# A minibinder for a bacterial GIY-YIG nuclease family protein

The target is a bacterial GIY-YIG nuclease family protein.

Target sequence: MVPCSPSVRPVRLDCVHRCCDRVFQVSDKYYVYILRAIGDPDRTYMGLTTDVDRRIAEHNSGSQMHTKRYVPWELLTYVVFSEKRKATDFEKYLKSSSGRAFMKKRLL

Starting binder: VNYRIESYRELEIYNRERGIDVRATAIRYRDDDGDDAYGFSFEFRASRDGASEIFDFIIELARFLFDDDDDDFYLLFLKNFLKSFKKIYFQ

All structures and binding changes described here are a model's predictions rather than measurements.

## The first strand and its loop

The first candidate carries E43R, which reverses the charge of a third-strand binder residue with no stable target contact. The mutation is predicted to be harmless, and the starting design remains the baseline. Arg43 finds no partner either.

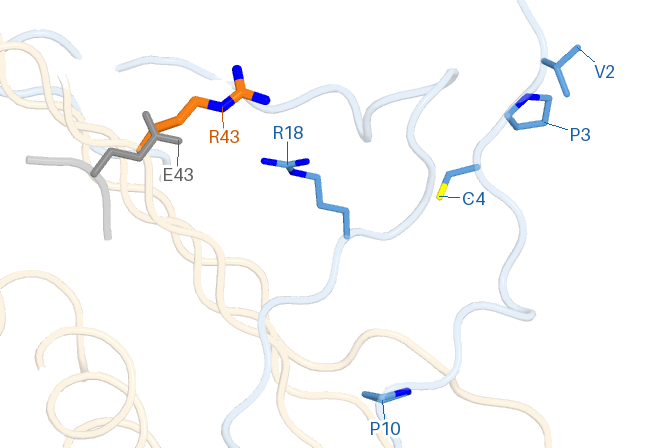
E43R near target Pro10 and Arg18, with the old side chain gray, the new one orange and target residues blue. Each close-up shows one of several predicted models, with close polar atoms joined by dashes; the text goes by what most predictions agree on, which may be fewer bonds.

I5P and Y14F alter the binder's first strand, where Ile5 touches target Val23 and Tyr14 lies against target Leu75 and Tyr78. The pair is predicted to be neutral and is not kept. Pro5 loses its contact, while Phe14 preserves the packing and backbone hydrogen bonds, suggesting that the tyrosine hydroxyl is dispensable.

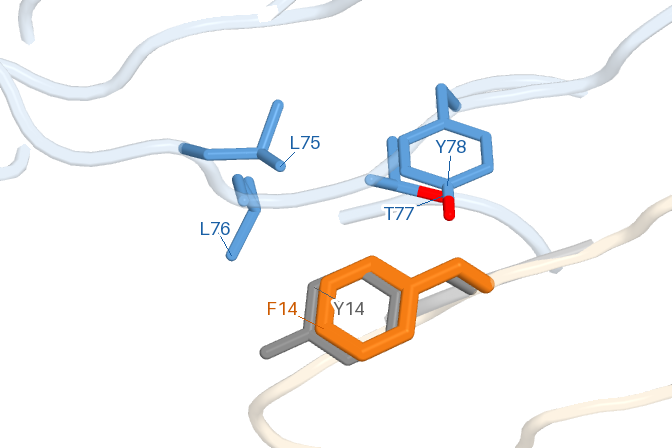
Y14F beside target Leu75, Thr77 and Tyr78.

E17Y replaces a binder loop glutamate that forms a salt bridge with target Arg36 and touches target Leu76, but sits close to the like-charged target Glu74. It is predicted to stabilize the complex and becomes the baseline. Tyr17 packs against all three and hydrogen-bonds to Arg36 and Glu74, probably relieving repulsion while still engaging the arginine.

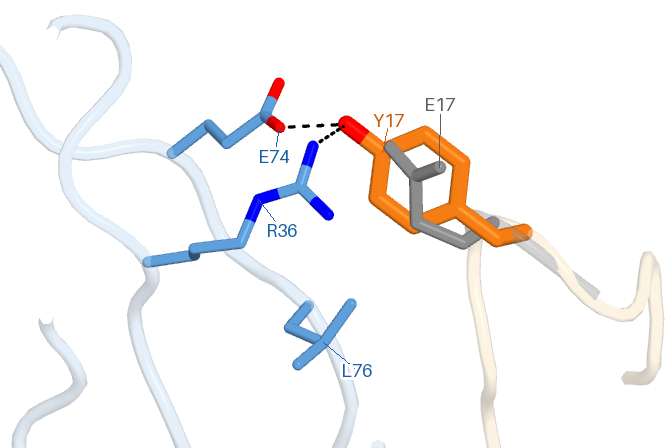
E17Y with target Arg36, Glu74 and Leu76.

N15Q lengthens a binder side chain that rests on target Thr77 and hydrogen-bonds to the backbone of target Leu107. This is predicted to be harmful, so the baseline stands. Gln15 bonds to the backbone of target Arg106 instead and leaves Thr77. The extra methylene may carry the amide too far to keep both original contacts.

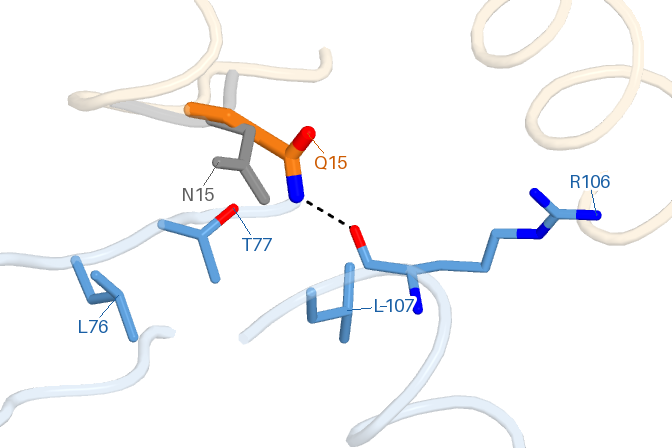
N15Q among target Thr77, Arg106 and Leu107.

The next candidate combines N15H, at that same site, with G39S and D56N. Binder Gly39 grazes target Leu13, and Asp56, in the binder's first helix, forms a salt bridge with target Arg106. The combination is predicted to destabilize the complex greatly and is dropped. His15 hydrogen-bonds to target Thr77 and touches Leu107 without bonding to its backbone, Ser39 makes no lasting contact, and Asn56 loses the salt bridge. No single mutation can be blamed.

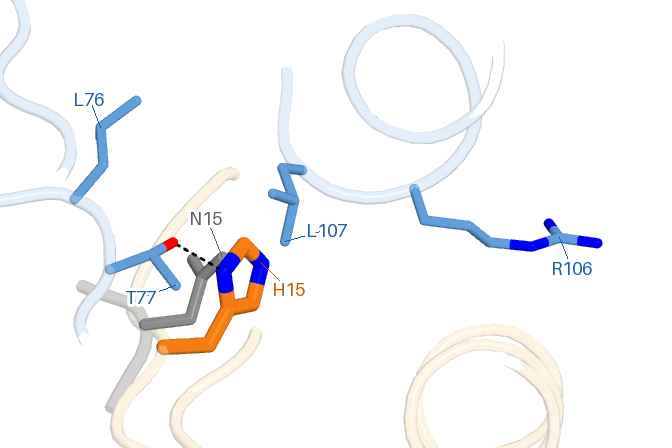
N15H among target Leu76, Thr77 and Leu107.

N15H is now paired with Y17D, replacing the binder asparagine beside target Thr77 and the tyrosine that spans target Arg36, Glu74 and Leu76. The pair is predicted to be helpful and becomes the baseline. Here His15 packs against target Leu76, Thr77 and Leu107 and keeps the hydrogen bond to the Leu107 backbone. Asp17 forms a salt bridge with Arg36 and, being shorter than the original glutamate, may stay clear of Glu74. Either mutation could account for the gain.

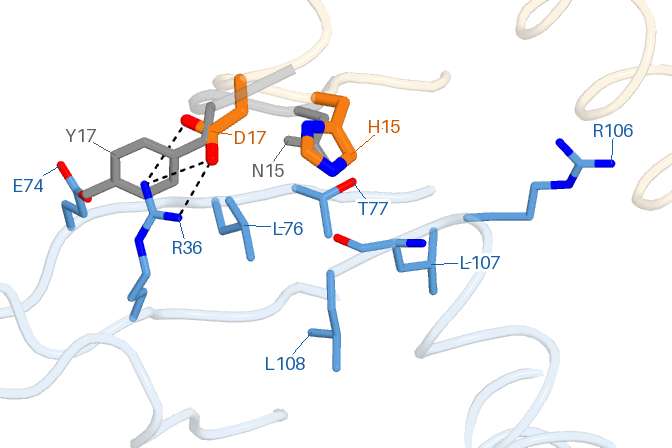
N15H and Y17D with target Arg36, Glu74, Leu76, Thr77 and Leu107.

## The binder's sheet and the target's C-terminus

T25R places a long, positive side chain on the binder's second strand, where threonine has no steady partner. It is predicted to be harmless and is not retained. Arg25 reaches target Phe24, a contact that apparently adds little.

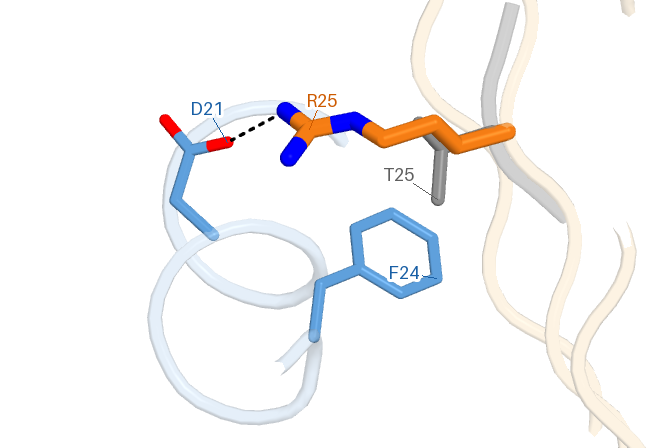
T25R near target Asp21 and Phe24.

R18D and D36V come together. Binder Arg18 lies against target Arg106 and hydrogen-bonds to the backbone of target Lys105 and Leu108, while binder Asp36 has no regular contact. The candidate is predicted to be very harmful and is discarded. Neither new residue engages the target. Aspartate cannot donate arginine's hydrogen bonds, a plausible cause, although D36V may contribute.

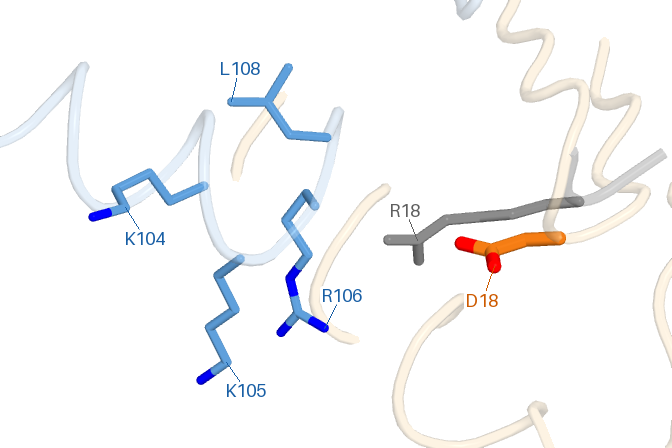
R18D near target Lys105, Arg106 and Leu108.

Y14M, G50K and I88H affect the binder's first strand and both helices. Tyr14 packs against target Leu75, Thr77 and Tyr78, Gly50 has no partner, and Ile88 touches target Val11. Together they are predicted to be neutral, leaving the baseline unchanged. Lys50 and His88 make no stable contacts. Met14 covers the same residues as tyrosine and keeps the backbone pairing with Tyr78, so an aromatic ring seems optional.

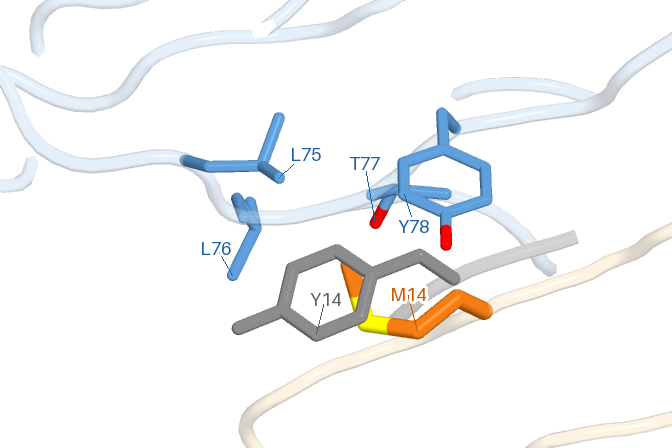
Y14M against target Leu75, Thr77 and Tyr78.

Y14T puts a short, branched side chain at that same site, and F42M replaces a third-strand binder phenylalanine that only brushes target Arg12. The pair is predicted to destabilize the complex severely and is rejected. The model cannot place this binder reliably, so its contacts are unknown. Threonine may be too small to cover target Leu75 and Tyr78, but losing Phe42 could also be responsible.

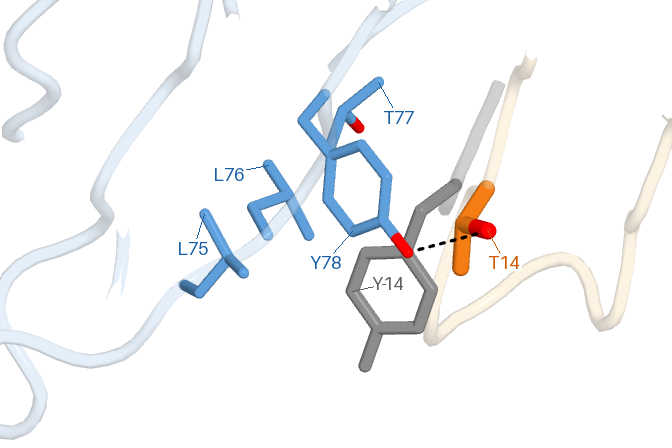
Y14T with target Leu75, Thr77 and Tyr78.

F42S changes that lightly touching phenylalanine alone. It is predicted to be very harmful, and the baseline holds. Ser42 has no steady contact, and the binder shifts, losing the salt bridge from its Arg9 to target Glu83 and the backbone pairing of its Glu10 with target Ser82. Phenylalanine's own slight contact cannot explain this; the ring may instead support the binder's fold.

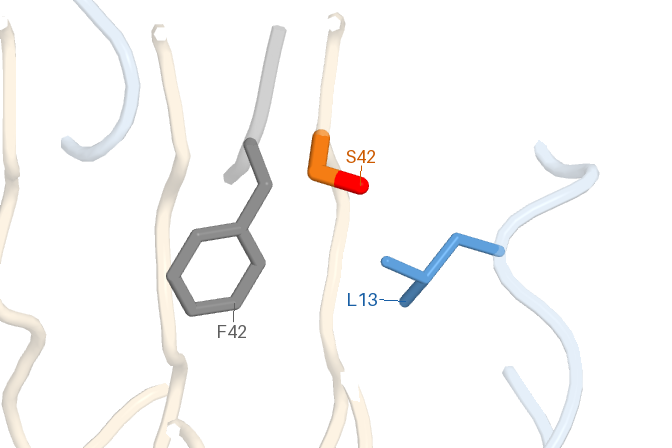
F42S near target Leu13.

Y29F removes a hydroxyl from a second-strand binder residue with no stable contact, while D56E lengthens the acid paired with target Arg106. These mutations are predicted to be harmless and are not carried forward. Phe29 just reaches target Pro6, and Glu56 keeps the salt bridge, suggesting that either acid fits.

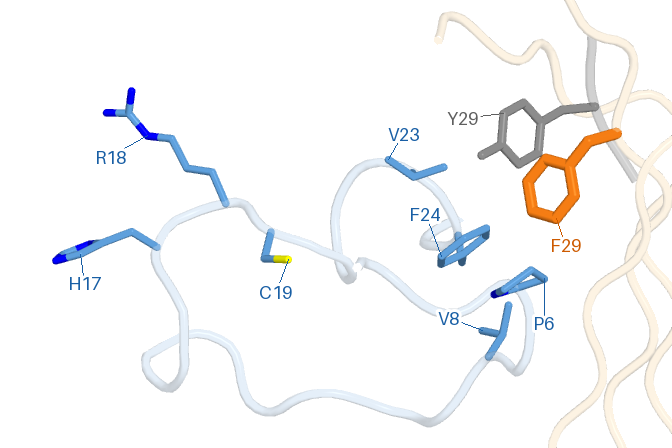
Y29F near target Pro6, Val8 and Phe24.

R45M removes a charge from a third-strand binder position without a target partner. The change is predicted to be neutral, so the baseline stays. Met45 likewise remains unengaged.

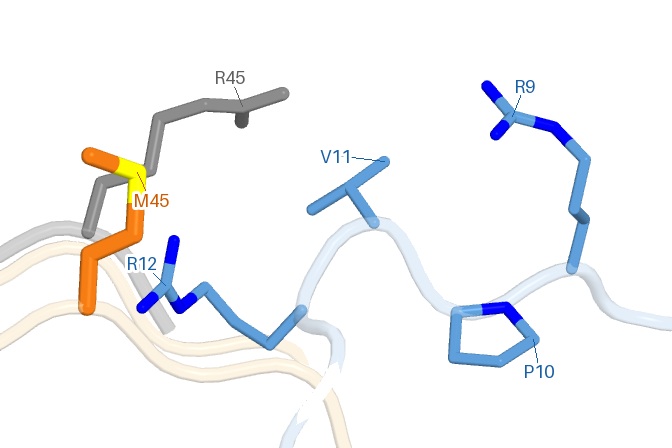
R45M near target Arg9, Pro10, Val11 and Arg12.

R18M and F40Q replace the binder arginine bonded to the target's C-terminal backbone and a third-strand phenylalanine with no lasting contact. They are predicted to destabilize the complex and are set aside. Met18 merely skims target Arg106, and Gln40 finds no partner. As with aspartate, the missing hydrogen bonds at position 18 may matter, though F40Q could also disturb the fold.

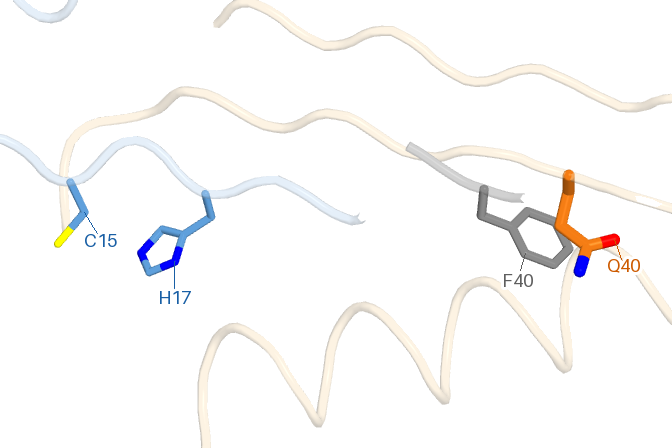
F40Q near target Cys15 and His17.

## The first helix and the neighboring strands

G39S and D56N return, now with F57L. In the baseline, binder Gly39 has no steady contact, Asp56 pairs with target Arg106, and Phe57 packs against target Phe102, Arg106 and Leu107. The combination is predicted to stabilize the complex and becomes the baseline. Ser39 remains unengaged, and Asn56 and Leu57 touch only Arg106. Elsewhere, binder Leu61 regains target Phe102, and binder Tyr8 gains a hydrogen bond involving the backbone at target Ser82.

The smaller leucine may let the helix settle differently, but the contacts do not clearly explain the gain. G39S and D56N earlier belonged to an unfavorable combination, so their surroundings seem to matter.

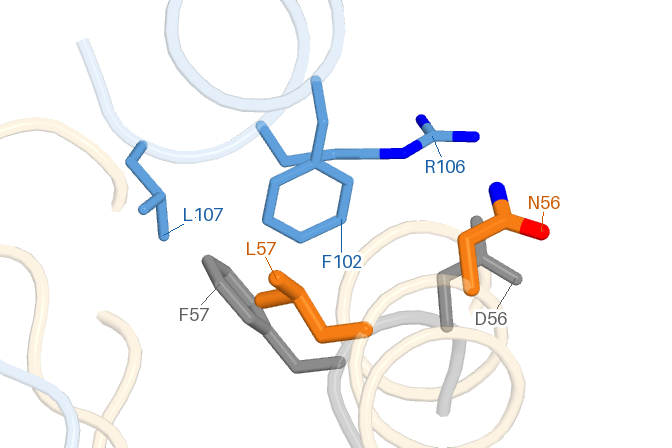
F57L and D56N with target Phe102, Arg106 and Leu107.

Y14F and F42S are combined on this baseline, where binder Tyr14 rests on target Leu75 and Tyr78 and binder Phe42 grazes target Asp14. The pair is predicted to be harmful and is not kept. Phe14 retains tyrosine's contacts, and Ser42 brushes target Val11. F42S is the likelier cause, given its earlier effect alone.

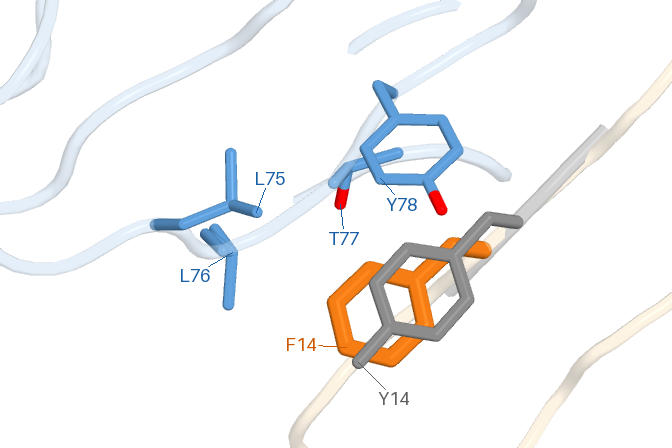
Y14F against target Leu75 and Tyr78.

Y14F is next joined by F55Y, changing the same tyrosine and a binder helix residue with no stable target contact. This candidate is predicted to be harmless, and the baseline is unchanged. Phe14 again preserves the packing and Tyr55 gains no partner, further evidence that position 14 needs no hydroxyl.

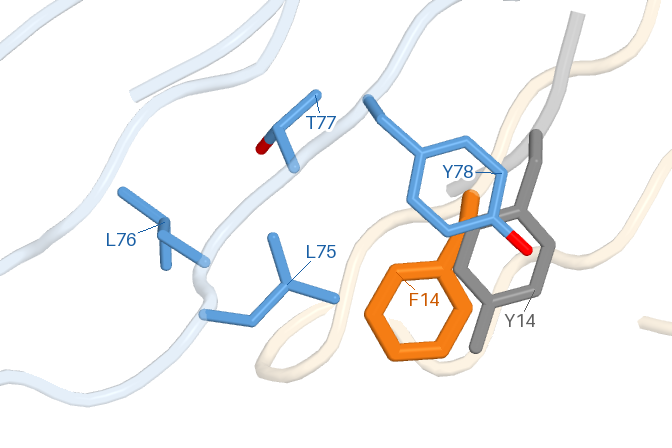
Y14F beside target Leu75, Leu76 and Tyr78.

T25R is tried again, with binder Thr25 still lacking a partner. It is predicted to be neutral and is not adopted. This time Arg25 forms a salt bridge with target Asp21. Its changing partners suggest a loose contact of little value.

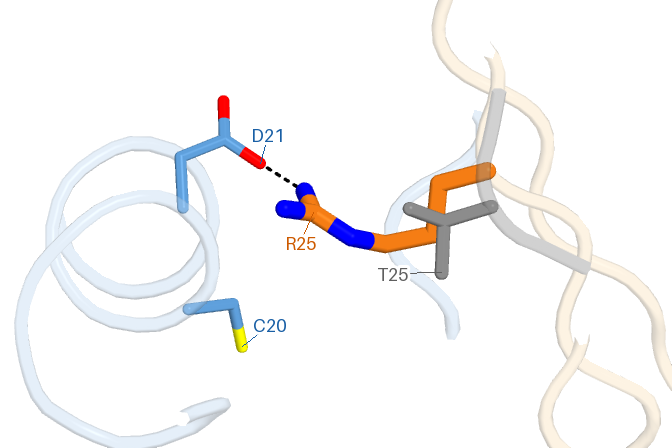
T25R with target Cys20 and Asp21.

S41A removes a hydroxyl from a third-strand binder residue that lightly touches target Val16. The mutation is predicted to be harmless, and the baseline stands. Ala41 loses that marginal contact, apparently without cost.

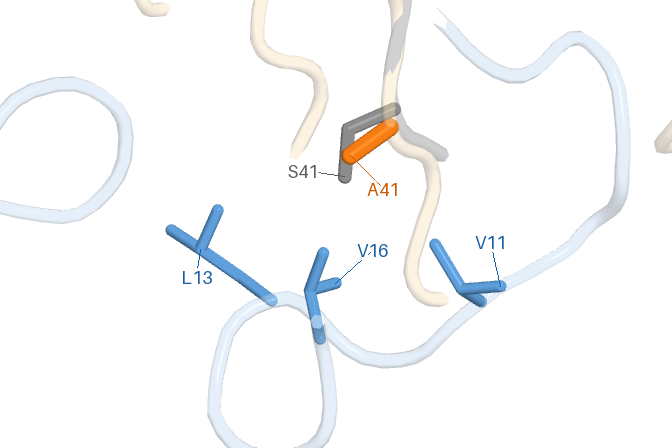
S41A near target Val11, Leu13 and Val16.

## The interface as a whole

The best design carries N15H, E17D, G39S, D56N and F57L relative to the start. Together they are predicted to stabilize the complex greatly, and the interface is modelled with confidence.

Final binder: VNYRIESYRELEIYHRDRGIDVRATAIRYRDDDGDDAYSFSFEFRASRDGASEIFNLIIELARFLFDDDDDDFYLLFLKNFLKSFKKIYFQ

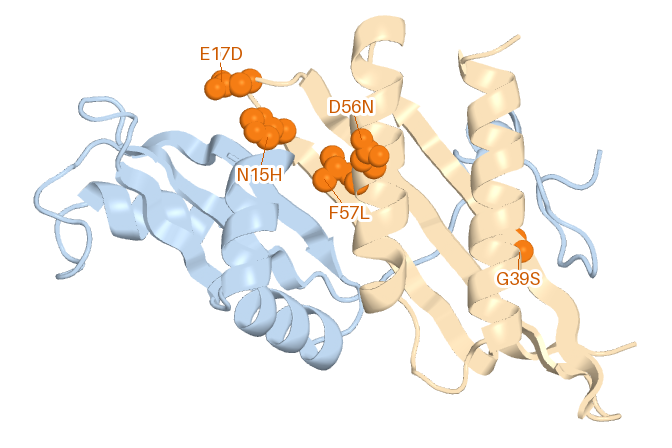
The final complex, with the target pale blue, the binder pale orange and side chains that differ from the start as orange spheres.

The predictions favor a binder that extends the target's sheet. Binder residues 10, 12, 14 and 16 pair through their backbones with target Ser82, Val80, Tyr78 and Leu76. Position 14 suits a large side chain with a hydrophobic surface, such as tyrosine, phenylalanine or methionine. In the loop region, the favored set is His15 against target Leu107, Asp17 paired with target Arg36, and Arg18 donating hydrogen bonds to the target's C-terminal backbone.

On the helix, binder Leu61 and Phe64 cover target Val79, Phe81, Phe90, Tyr93 and Phe102, while binder Glu60 pairs with target Arg106. These positions were never varied, so their importance is inferred from contacts. The smaller Leu57 and uncharged Asn56 are favored as a group with Ser39.

The predictions argue against glutamine at binder position 15 and against replacing Phe42, despite its slight contact. Less certainly, because other mutations accompanied them, they disfavor threonine at 14 and the loss of Arg18. New contacts with the target's N-terminal region, such as those from position 25, bring no predicted gain.